The target was a bacterial protein of the creatininase family. The site considered here was a largely helical surface, with a few residues contributed by loops.

Target sequence: MRYELMFPDQIREAIDKNTPVALALGVLEYHGEHLCPGVDTLVVQRALEMLEDDMELIVLPPFYYGAGSYAVAGPERKGGVHIDAETLNKFARQLFYNLLRIGFRNVYVFFHHQSENFVSGMPTDLAFRLAAKQEIFAFIENEKGDGWWGEDTASANYYEEHDSGTDPFSWIRVEPFMSGEAQKQWPIDHAGEQETSLMMAFAPDGVDMKRFDGKQWYAQSAVKANMDYANKAKAFILDDLKKRMSK

Starting minibinder, 69 residues: DPFDALLRLLLSVSRRSRRNGDSEEETSRGFFAVAMRALRVFDELDDPFGFFAFLRRFREVEEDFRRRR

In silico complex, binder last:
């Protein structure tokens, strides 16, 4: 269910049911001539849209304006957009504060990036993760007062609640789109075999191999992209996302 | 001790920013970089409690720096 199309009584019902709320997080970045700049956000958004048919799920409007740093190309005539991580953190803090005020307590932010393992993170994902922790902490301090964290009863069950995912700091989860297991099976690249195949599965309207020019060192493996790769990765990723949000 | 190492870094950033006469934006970037590093350190340790204890100290240092400005 798309959040921006929900009537207020549907929103209240979803809050009462603790329905998962998901945001696709990415960046507009050059991905060679054969892929659109929205790869990072589109693979996540389209996967979430497919899951709307299989589970109760609220999908927020996707976020495309992450930190690209122009690492693979300057913006001139290539379509990349860079927003710095500090600005993204301020935006995310306000977004998360409002989601908590609305009443949501089961929020997922799924991000995809192209050049590093998700343990290290890109500035976009870290800016949002920091914002989630900052706003949850501030929200609870506003309700319980300063020093609540140090109260014996407040911390007594924390590690048990943290291990079970019932602690307040799990209200907003900022997580990689592809789990560590998925990344081992389908190694992260930039506009190569992996991302081109993922786009074939999730957002084929953003792929045109007739436009491939072979000029980007990082995209050479894109010629290996294929539907067998795409379908296996898609099936695994969709099943994994559904399980992660159904806890 | 990773908590102490991060706190020393935070205080070093605060002192350097004041010594250099950094703009508000330059100062904010410096503090933000420390917060980002702390997030990664405590994530790797699987210690969200340690991170929130650090974030409380971080807020105190940031507020003190801005008060003296």
């Amino acid at each position: 269910m798309r959040y921006e199309l929900m009537f207020p009584d549907q929103i209240r019902e979803a809050i009462d049911k603790n329905t998962p709320v998901a945001l696709a997080l990415g960046v507009l970045e050059y991905h060679g001539e054969h892929l659109c700049p929205g790869v990072d956000t589109l693979v996540v958004q389209r996967a979430l849209e497919m899951l709307e048919d299989d589970m109760e799920l609220i999908v927020l409007p996707p976020f495309y304006y992450g930190a690209g740093s122009y690492a693979v190309a300057g913006p001139e005539r290539k379509g990349g957009v860079h927003i710095d991580a500090e600005t993204l953190n301020k935006f995310a803090r306000q977004l998360f504060y409002n989601l908590l005020r609305i009443g949501f307590r089961n929020v997922y932010v799924f991000f995809h990036h192209q050049s590093e393992n998700f343990v290290s993170g890109m500035p976009t994902d870290l800016a949002f993760r920091l914002a989630a922790k900052q706003e949850i902490f501030a929200f609870i301090e506003n309700e319980k007062g300063d020093g609540w964290w140090g109260e014996d009863t407040a911390s007594a069950n924390y590690y048990e609640e943290h291990d079970s995912g019932t602690d307040p700091f799990s209200w907003i989860r900022v997580e990689p789109f592809m789990s560590g297991e998925a990344q081992k099976q389908w190694p992260i690249d930039h506009a190569g075999e992996q991302e081109t195949s993922l786009m074939m599965a999730f957002a084929p309207d953003g792929v045109d191999m007739k436009r491939f020019d072979g000029k980007q060192w990082y995209a050479q493996s894109a010629v290996k992209a294929n539907m067998d790769y795409a379908n296996k990765a898609k099936a695994f990723i969709l099943d994994d996302l559904k399980k992660r949000m159904s806890k | 001790d990773p908590f102490d190492a991060l706190l020393r870094l935070l205080l070093s950033v605060s002192r350097r920013s004041r010594r250099n006469g950094d703009s508000e934006e330059e100062t904010s970037r410096g503090f933000f970089a420390v917060a980002m590093r702390a997030l990664r350190v405590f994530d790797e340790l699987d210690d969200p409690f340690g991170f929130f204890a650090f974030l409380r100290r971080f807020r105190e240092v940031e507020e003190d720096f801005r008060r003296r400005r």

All structures and outcomes below were computed, and none was tested by experiment. Each candidate was compared with the parent sequence, meaning the best design found up to that point.

## Candidate 1: F32I and D43Y

The first candidate changed two residues in the binder's second helix, replacing a phenylalanine with isoleucine and an aspartate with tyrosine. The starting design could not be placed reliably on the target, so neither residue had contacts to compare. In a word, the predicted result was worse.

This candidate also lacked a dependable binding mode, leaving no contacts to explain the difference. The starting design remained the parent sequence.

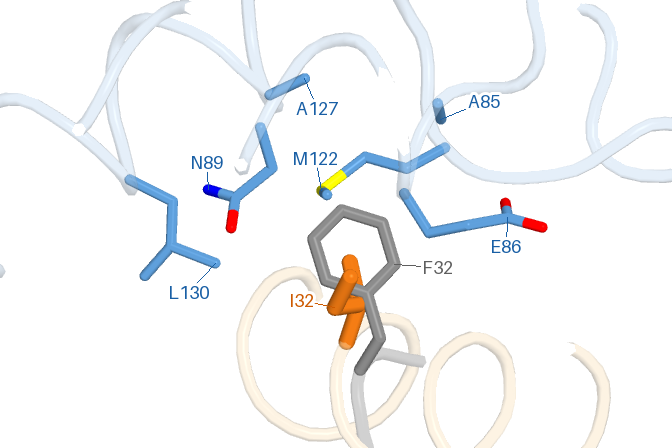
Binder mutation F32I, with the old side chain in gray, the new one in orange, and target residues including A85, E86, N89 and L130 in blue. Only one of the repeated predictions is pictured each time, with dashes for its possible hydrogen bonds; the discussion ignores those that don't recur across predictions.

## Candidate 2: S28R and L55Y

S28R put a long, positive side chain on the second helix, and L55Y put an aromatic ring on the third. Again, the old residues had no assignable contacts. For predicted binding to the target, the pair was beneficial.

A defined complex now emerged. Binder Y55 lay against target Q134 and F137, while binder R28 formed a salt bridge with target E86, although it also sat near the positive charge of target K90. The ring may have supplied a broader packing surface than leucine, but the two contributions could not be separated. Both mutations were carried forward.

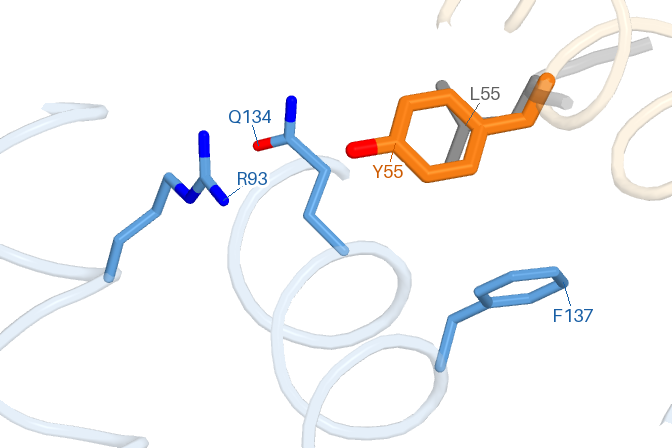
Binder mutation L55Y with target R93, Q134 and F137.

## Candidate 3: Y55K

Y55K replaced the new tyrosine, which rested on target Q134 and F137, with lysine. Relative to the parent sequence, it was predicted to strongly disfavor complex formation.

The binder no longer had a reliable placement. A flexible, charged chain was probably a poor substitute for a flat ring beside target F137, and tyrosine was retained.

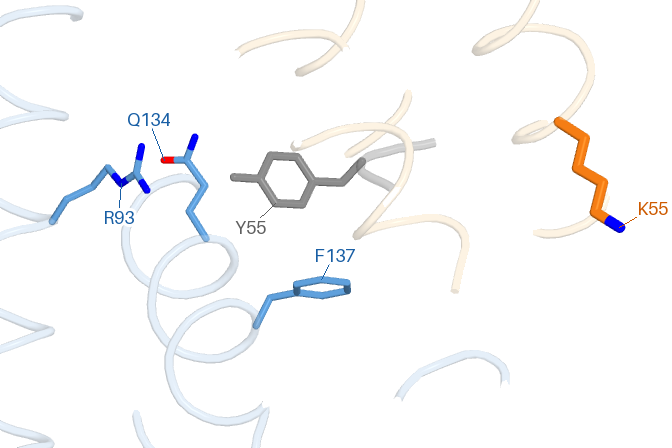
Binder mutation Y55K, laid onto the earlier design's pose, with target R93, Q134 and F137.

## Candidate 4: D43W

Binder D43, in the second helix, formed a salt bridge with target R129 and was mutated here to tryptophan. The computed outcome could be summed up as worse.

No well-defined complex was obtained. The mutation removed the charge that complemented the arginine and added a bulky ring, either of which could have been responsible. It was discarded.

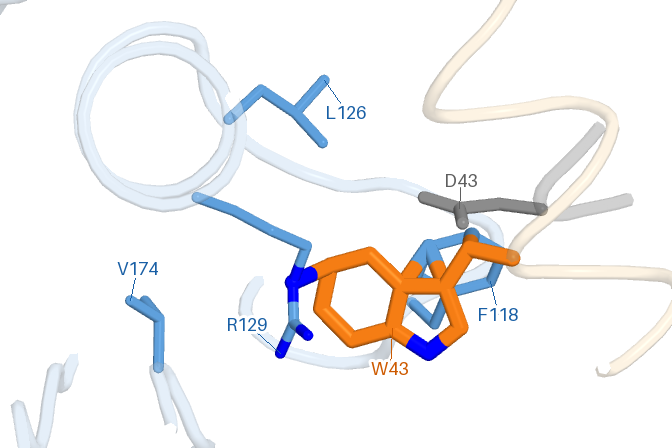
Binder mutation D43W with target F118, L126, R129 and V174.

## Candidate 5: Y55N

Y55N substituted a small polar amide for the third-helix ring that touched target Q134 and F137. For modelled binding, the mutation was very harmful.

As with lysine, the binder's position became uncertain. Since both a charged and a neutral replacement fared badly, the likeliest common cause was the loss of the ring's packing surface. The parent sequence was unchanged.

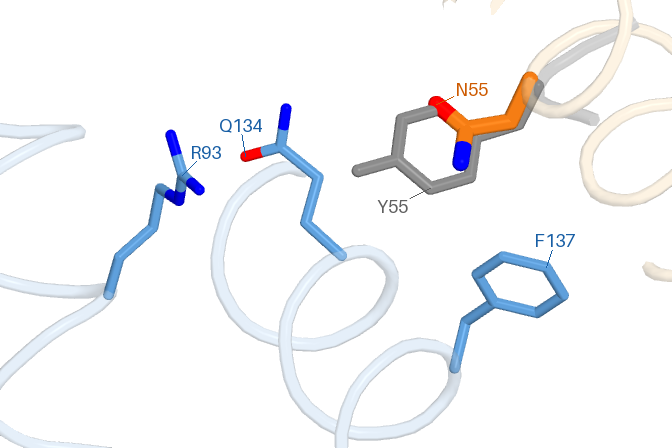
Binder mutation Y55N with target R93, Q134 and F137.

## Candidate 6: R29S and F49Y

R29S shortened a second-helix residue that only grazed target E86. F49Y added a hydroxyl to a third-helix ring lying against target W149, Y158 and Y159. Relative to the parent sequence, the pair was predicted to favor complex formation.

Binder S29 made a hydrogen bond to target E86, and binder Y49 contacted target W149, Y158 and F169. Elsewhere, binder R56 gained packing against target F137 and a hydrogen bond to the backbone of target W149. These changes suggested that the binder had settled into a better fit, though neither mutation could be credited alone. Both were kept.

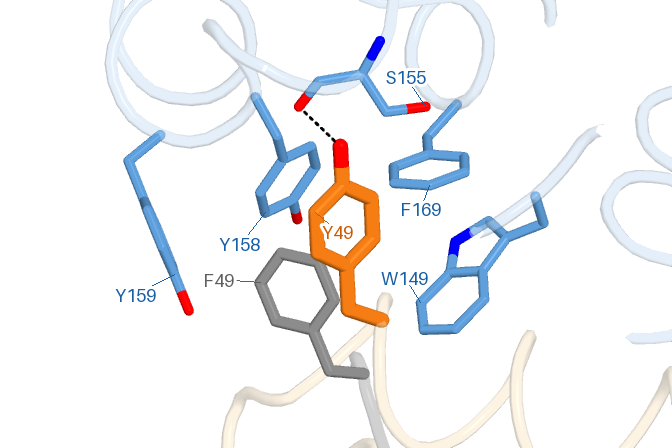
Binder mutation F49Y with target W149, S155, Y158, Y159 and F169.

## Candidate 7: P48S and F51S

Two residues in the binder's third helix became serine. P48 had nestled against target Y158, H162 and F169, and F51 against target L130 and K133. In short, the prediction was far worse.

The candidate had no dependable binding mode. Small polar side chains probably could not replace the nonpolar surfaces of proline and phenylalanine, although the share due to each was unknown. Neither mutation was kept.

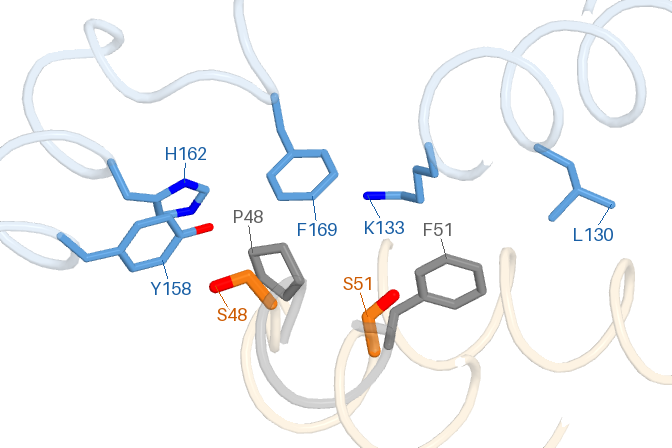
Binder mutations P48S and F51S with target L130, K133, Y158, H162 and F169.

## Candidate 8: F32A and F51Y

F32A removed a second-helix ring that spanned target A85, E86, N89 and L130. F51Y added a hydroxyl to the ring beside target L130 and K133. For predicted binding, the combination was severely harmful.

The binder could no longer be positioned with confidence. Alanine may have left a gap in the interface, or the hydroxyl may have been poorly accommodated near the target's leucine. Both phenylalanines stayed.

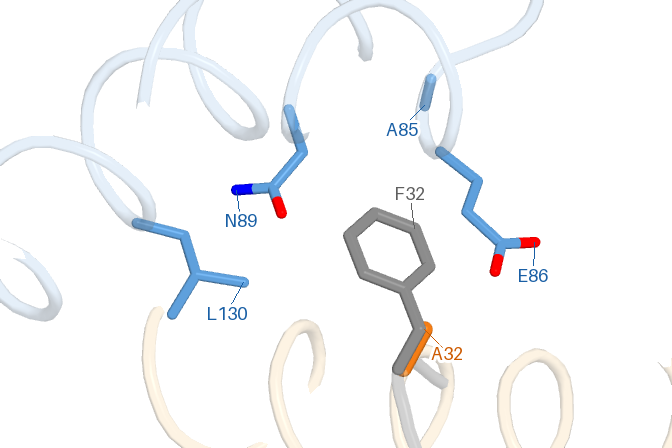
Binder mutation F32A, laid onto the earlier design's pose, with target A85, E86, N89 and L130.

## Candidate 9: L39T

Binder L39, in the second helix, touched target L126, R129, L130 and K133. It was replaced by the smaller, more polar threonine. Relative to the parent sequence, L39T was predicted to strongly favor complex formation.

Threonine touched the same four residues, so the contacts alone did not explain the gain. One possibility was that leucine had been slightly too large, and that a shorter side chain let the helices fit together more comfortably. L39T joined the parent sequence.

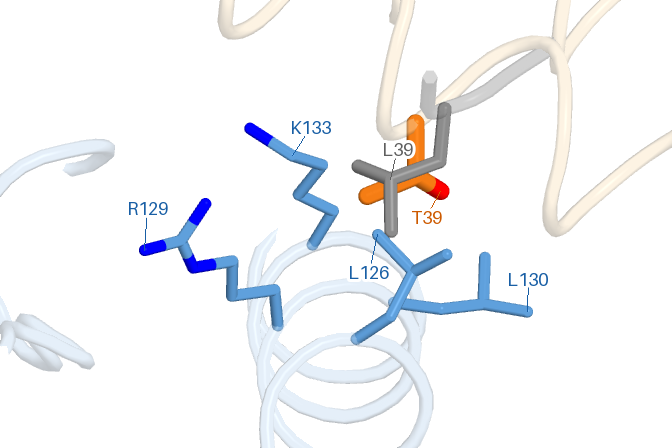
Binder mutation L39T with target L126, R129, L130 and K133.

## Candidate 10: T39Q and D43Y

T39Q lengthened the side chain set among target L126, R129, L130 and K133. D43Y removed the aspartate that now formed salt bridges with both R129 and K133 of the target. Put briefly, the computed result was much worse.

No reliable complex remained. Crowding at binder position 39 would fit the earlier advantage of threonine over leucine, and a cost for losing the charge at position 43 would fit D43W. Either or both could have applied, and the candidate was set aside.

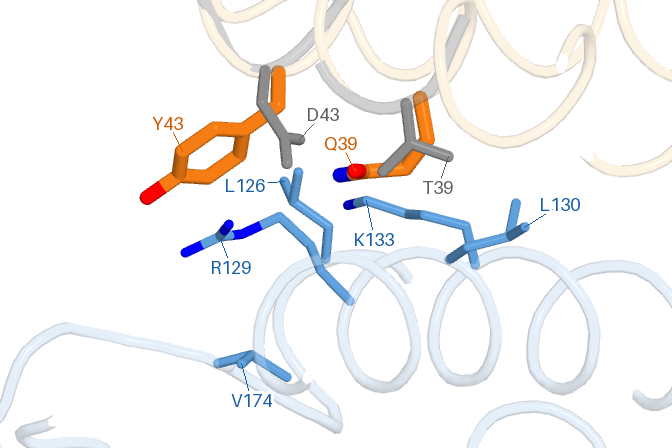
Binder mutations T39Q and D43Y with target L126, R129, L130, K133 and V174.

## Candidate 11: E60R

E60R reversed the charge of a third-helix residue that had no persistent contact with the target. For predicted binding, it was essentially inconsequential.

The arginine found no lasting partner either, which probably explained the tolerance. Binder T39 lost its contact with target L126 without evident cost. The mutation was not adopted.

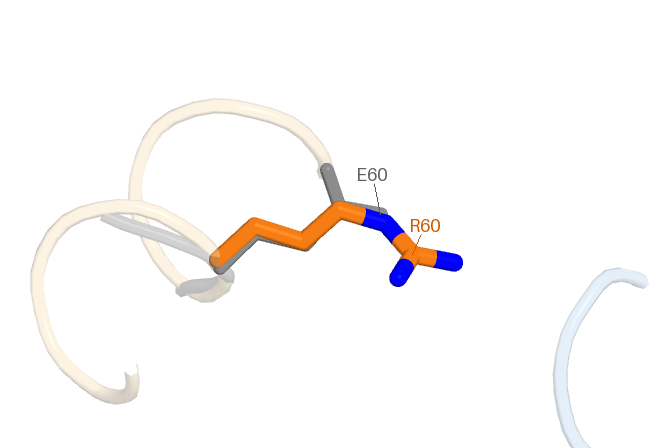
Binder mutation E60R, with no target residue close enough to be drawn.

## Candidate 12: Y49R and F51Y

Y49R replaced a tyrosine that lay against target W149, S155 and Y158, with a hydrogen bond to S155 and a backbone hydrogen bond to Y158. F51Y again altered the ring touching target L130 and K133. Relative to the parent sequence, the pair was expected to greatly disfavor complex formation.

Binder R49 left the tyrosine's partners and instead touched and hydrogen-bonded to target Y159. Binder Y51 kept only target K133, and binder P48 lost target F169. Poorer nonpolar packing along the third helix was the likely cause. Both candidates containing F51Y had fared badly, but neither isolated its effect. The parent sequence was retained.

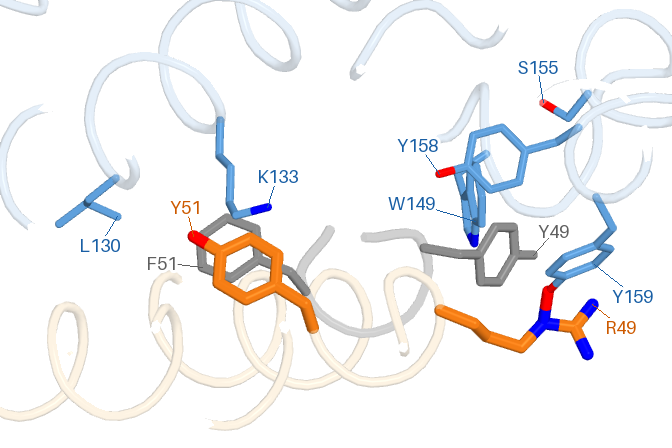
Binder mutations Y49R and F51Y with target L130, K133, W149, S155, Y158 and Y159.

## Candidate 13: D46L and Y49S

D46L changed a loop residue that hydrogen-bonded to target H162. Y49S removed the ring that met target W149, S155 and Y158. In a word, the modelled outcome was worse.

Binder L46 made no stable contact, and binder S49 touched only target W149. Binder R28 was no longer near the like charge of target K90, but any relief was evidently insufficient. As with arginine at position 49, lost aromatic packing was a plausible cause, although the loop mutation may have contributed. Neither was carried forward.

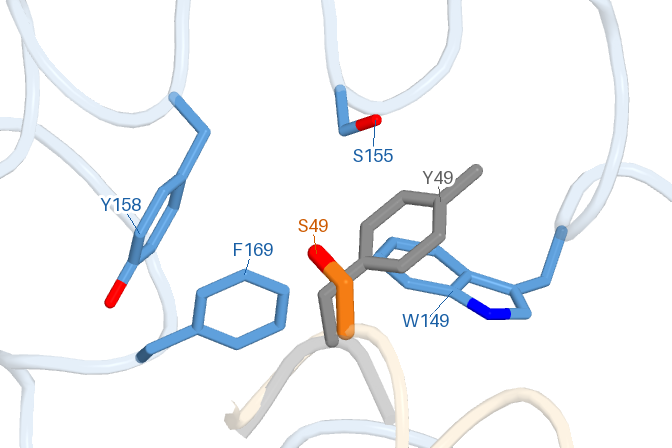
Binder mutation Y49S with target W149, S155, Y158 and F169.

## Candidate 14: D22S and D46G

Two aspartates in the binder's loops were replaced, D22 by serine and D46 by glycine. The first had no lasting target contact, and the second hydrogen-bonded to target H162. For computed binding, the pair made little difference.

Neither new residue engaged the target consistently, while binder R40 gained a contact with target S120. The hydrogen bond to target H162 thus appeared dispensable, unless other changes compensated for it. The parent sequence stood.

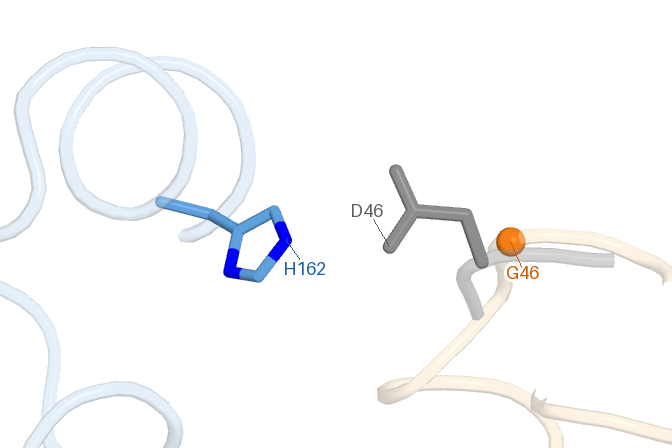
Binder mutation D46G with target H162.

## Candidate 15: A35W and P48W

Tryptophan replaced two compact binder residues: A35, which touched target L130 from the second helix, and P48, which met target Y158, H162 and F169 from the third. Relative to the parent sequence, the pair was predicted to strongly disfavor complex formation.

Both tryptophans kept those partners, and binder W48 also reached target K133, but binder Y55 lost target Q134. The large rings may have disturbed the seating of the helices even while adding a local contact. The candidate was rejected.

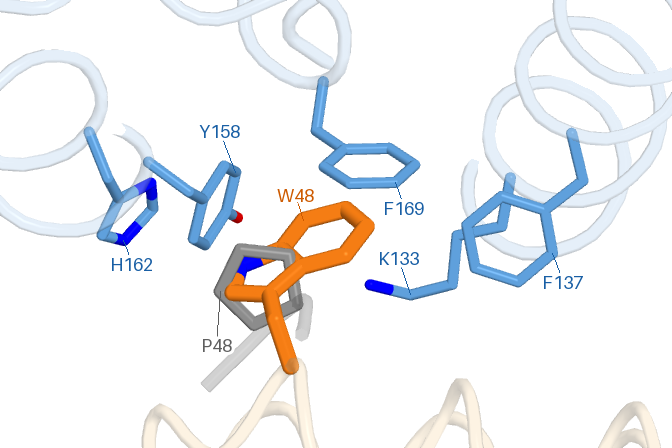
Binder mutation P48W with target K133, F137, Y158, H162 and F169.

## The final design and the target's preferences

The best design was candidate 9, which carried S28R, R29S, L39T, F49Y and L55Y. It had a confidently modelled interface, and its predicted binding was far better than that of the starting design.

Final sequence: DPFDALLRLLLSVSRRSRRNGDSEEETRSGFFAVAMRATRVFDELDDPYGFFAFYRRFREVEEDFRRRR

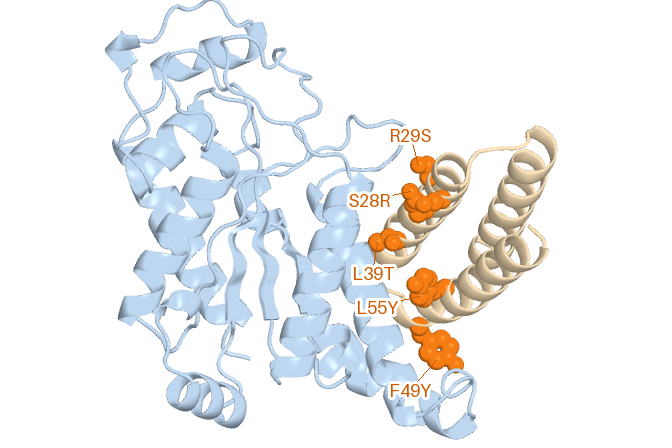
The whole final complex, with the target in pale blue, the binder in pale orange, and side chains that differ from the start as orange spheres.

The predictions favored a binder that presented two helices with closely fitted, largely nonpolar faces. On the second helix, F32, A35, M36 and T39 gathered around target L130. Position 39 did best with the compact threonine, and position 43 with an aspartate facing target R129 and K133. Binder S29 supplied a hydrogen bond to target E86.

On the third helix, the predictions favored rings. Binder P48 and Y49 covered the aromatic patch formed by target W149, Y158, H162 and F169, while binder F51 met target L130 and K133. Binder F52 lay among target K133, F137, W149 and F169, and binder Y55, the ring best supported by single mutations, met target Q134 and F137. Binder R59 added a salt bridge to target E141, although it, like M36 and F52, was never varied.

The changes to avoid, according to the predictions, were replacing interface rings with small or charged side chains, exchanging D43 for an aromatic residue, and adding bulk at binder positions 35, 39 and 48. Much of this evidence came from paired mutations, and it was firmest at positions 39, 43 and 55. Binder positions 22 and 60, along with glycine at position 46, appeared to allow change with little predicted gain or loss.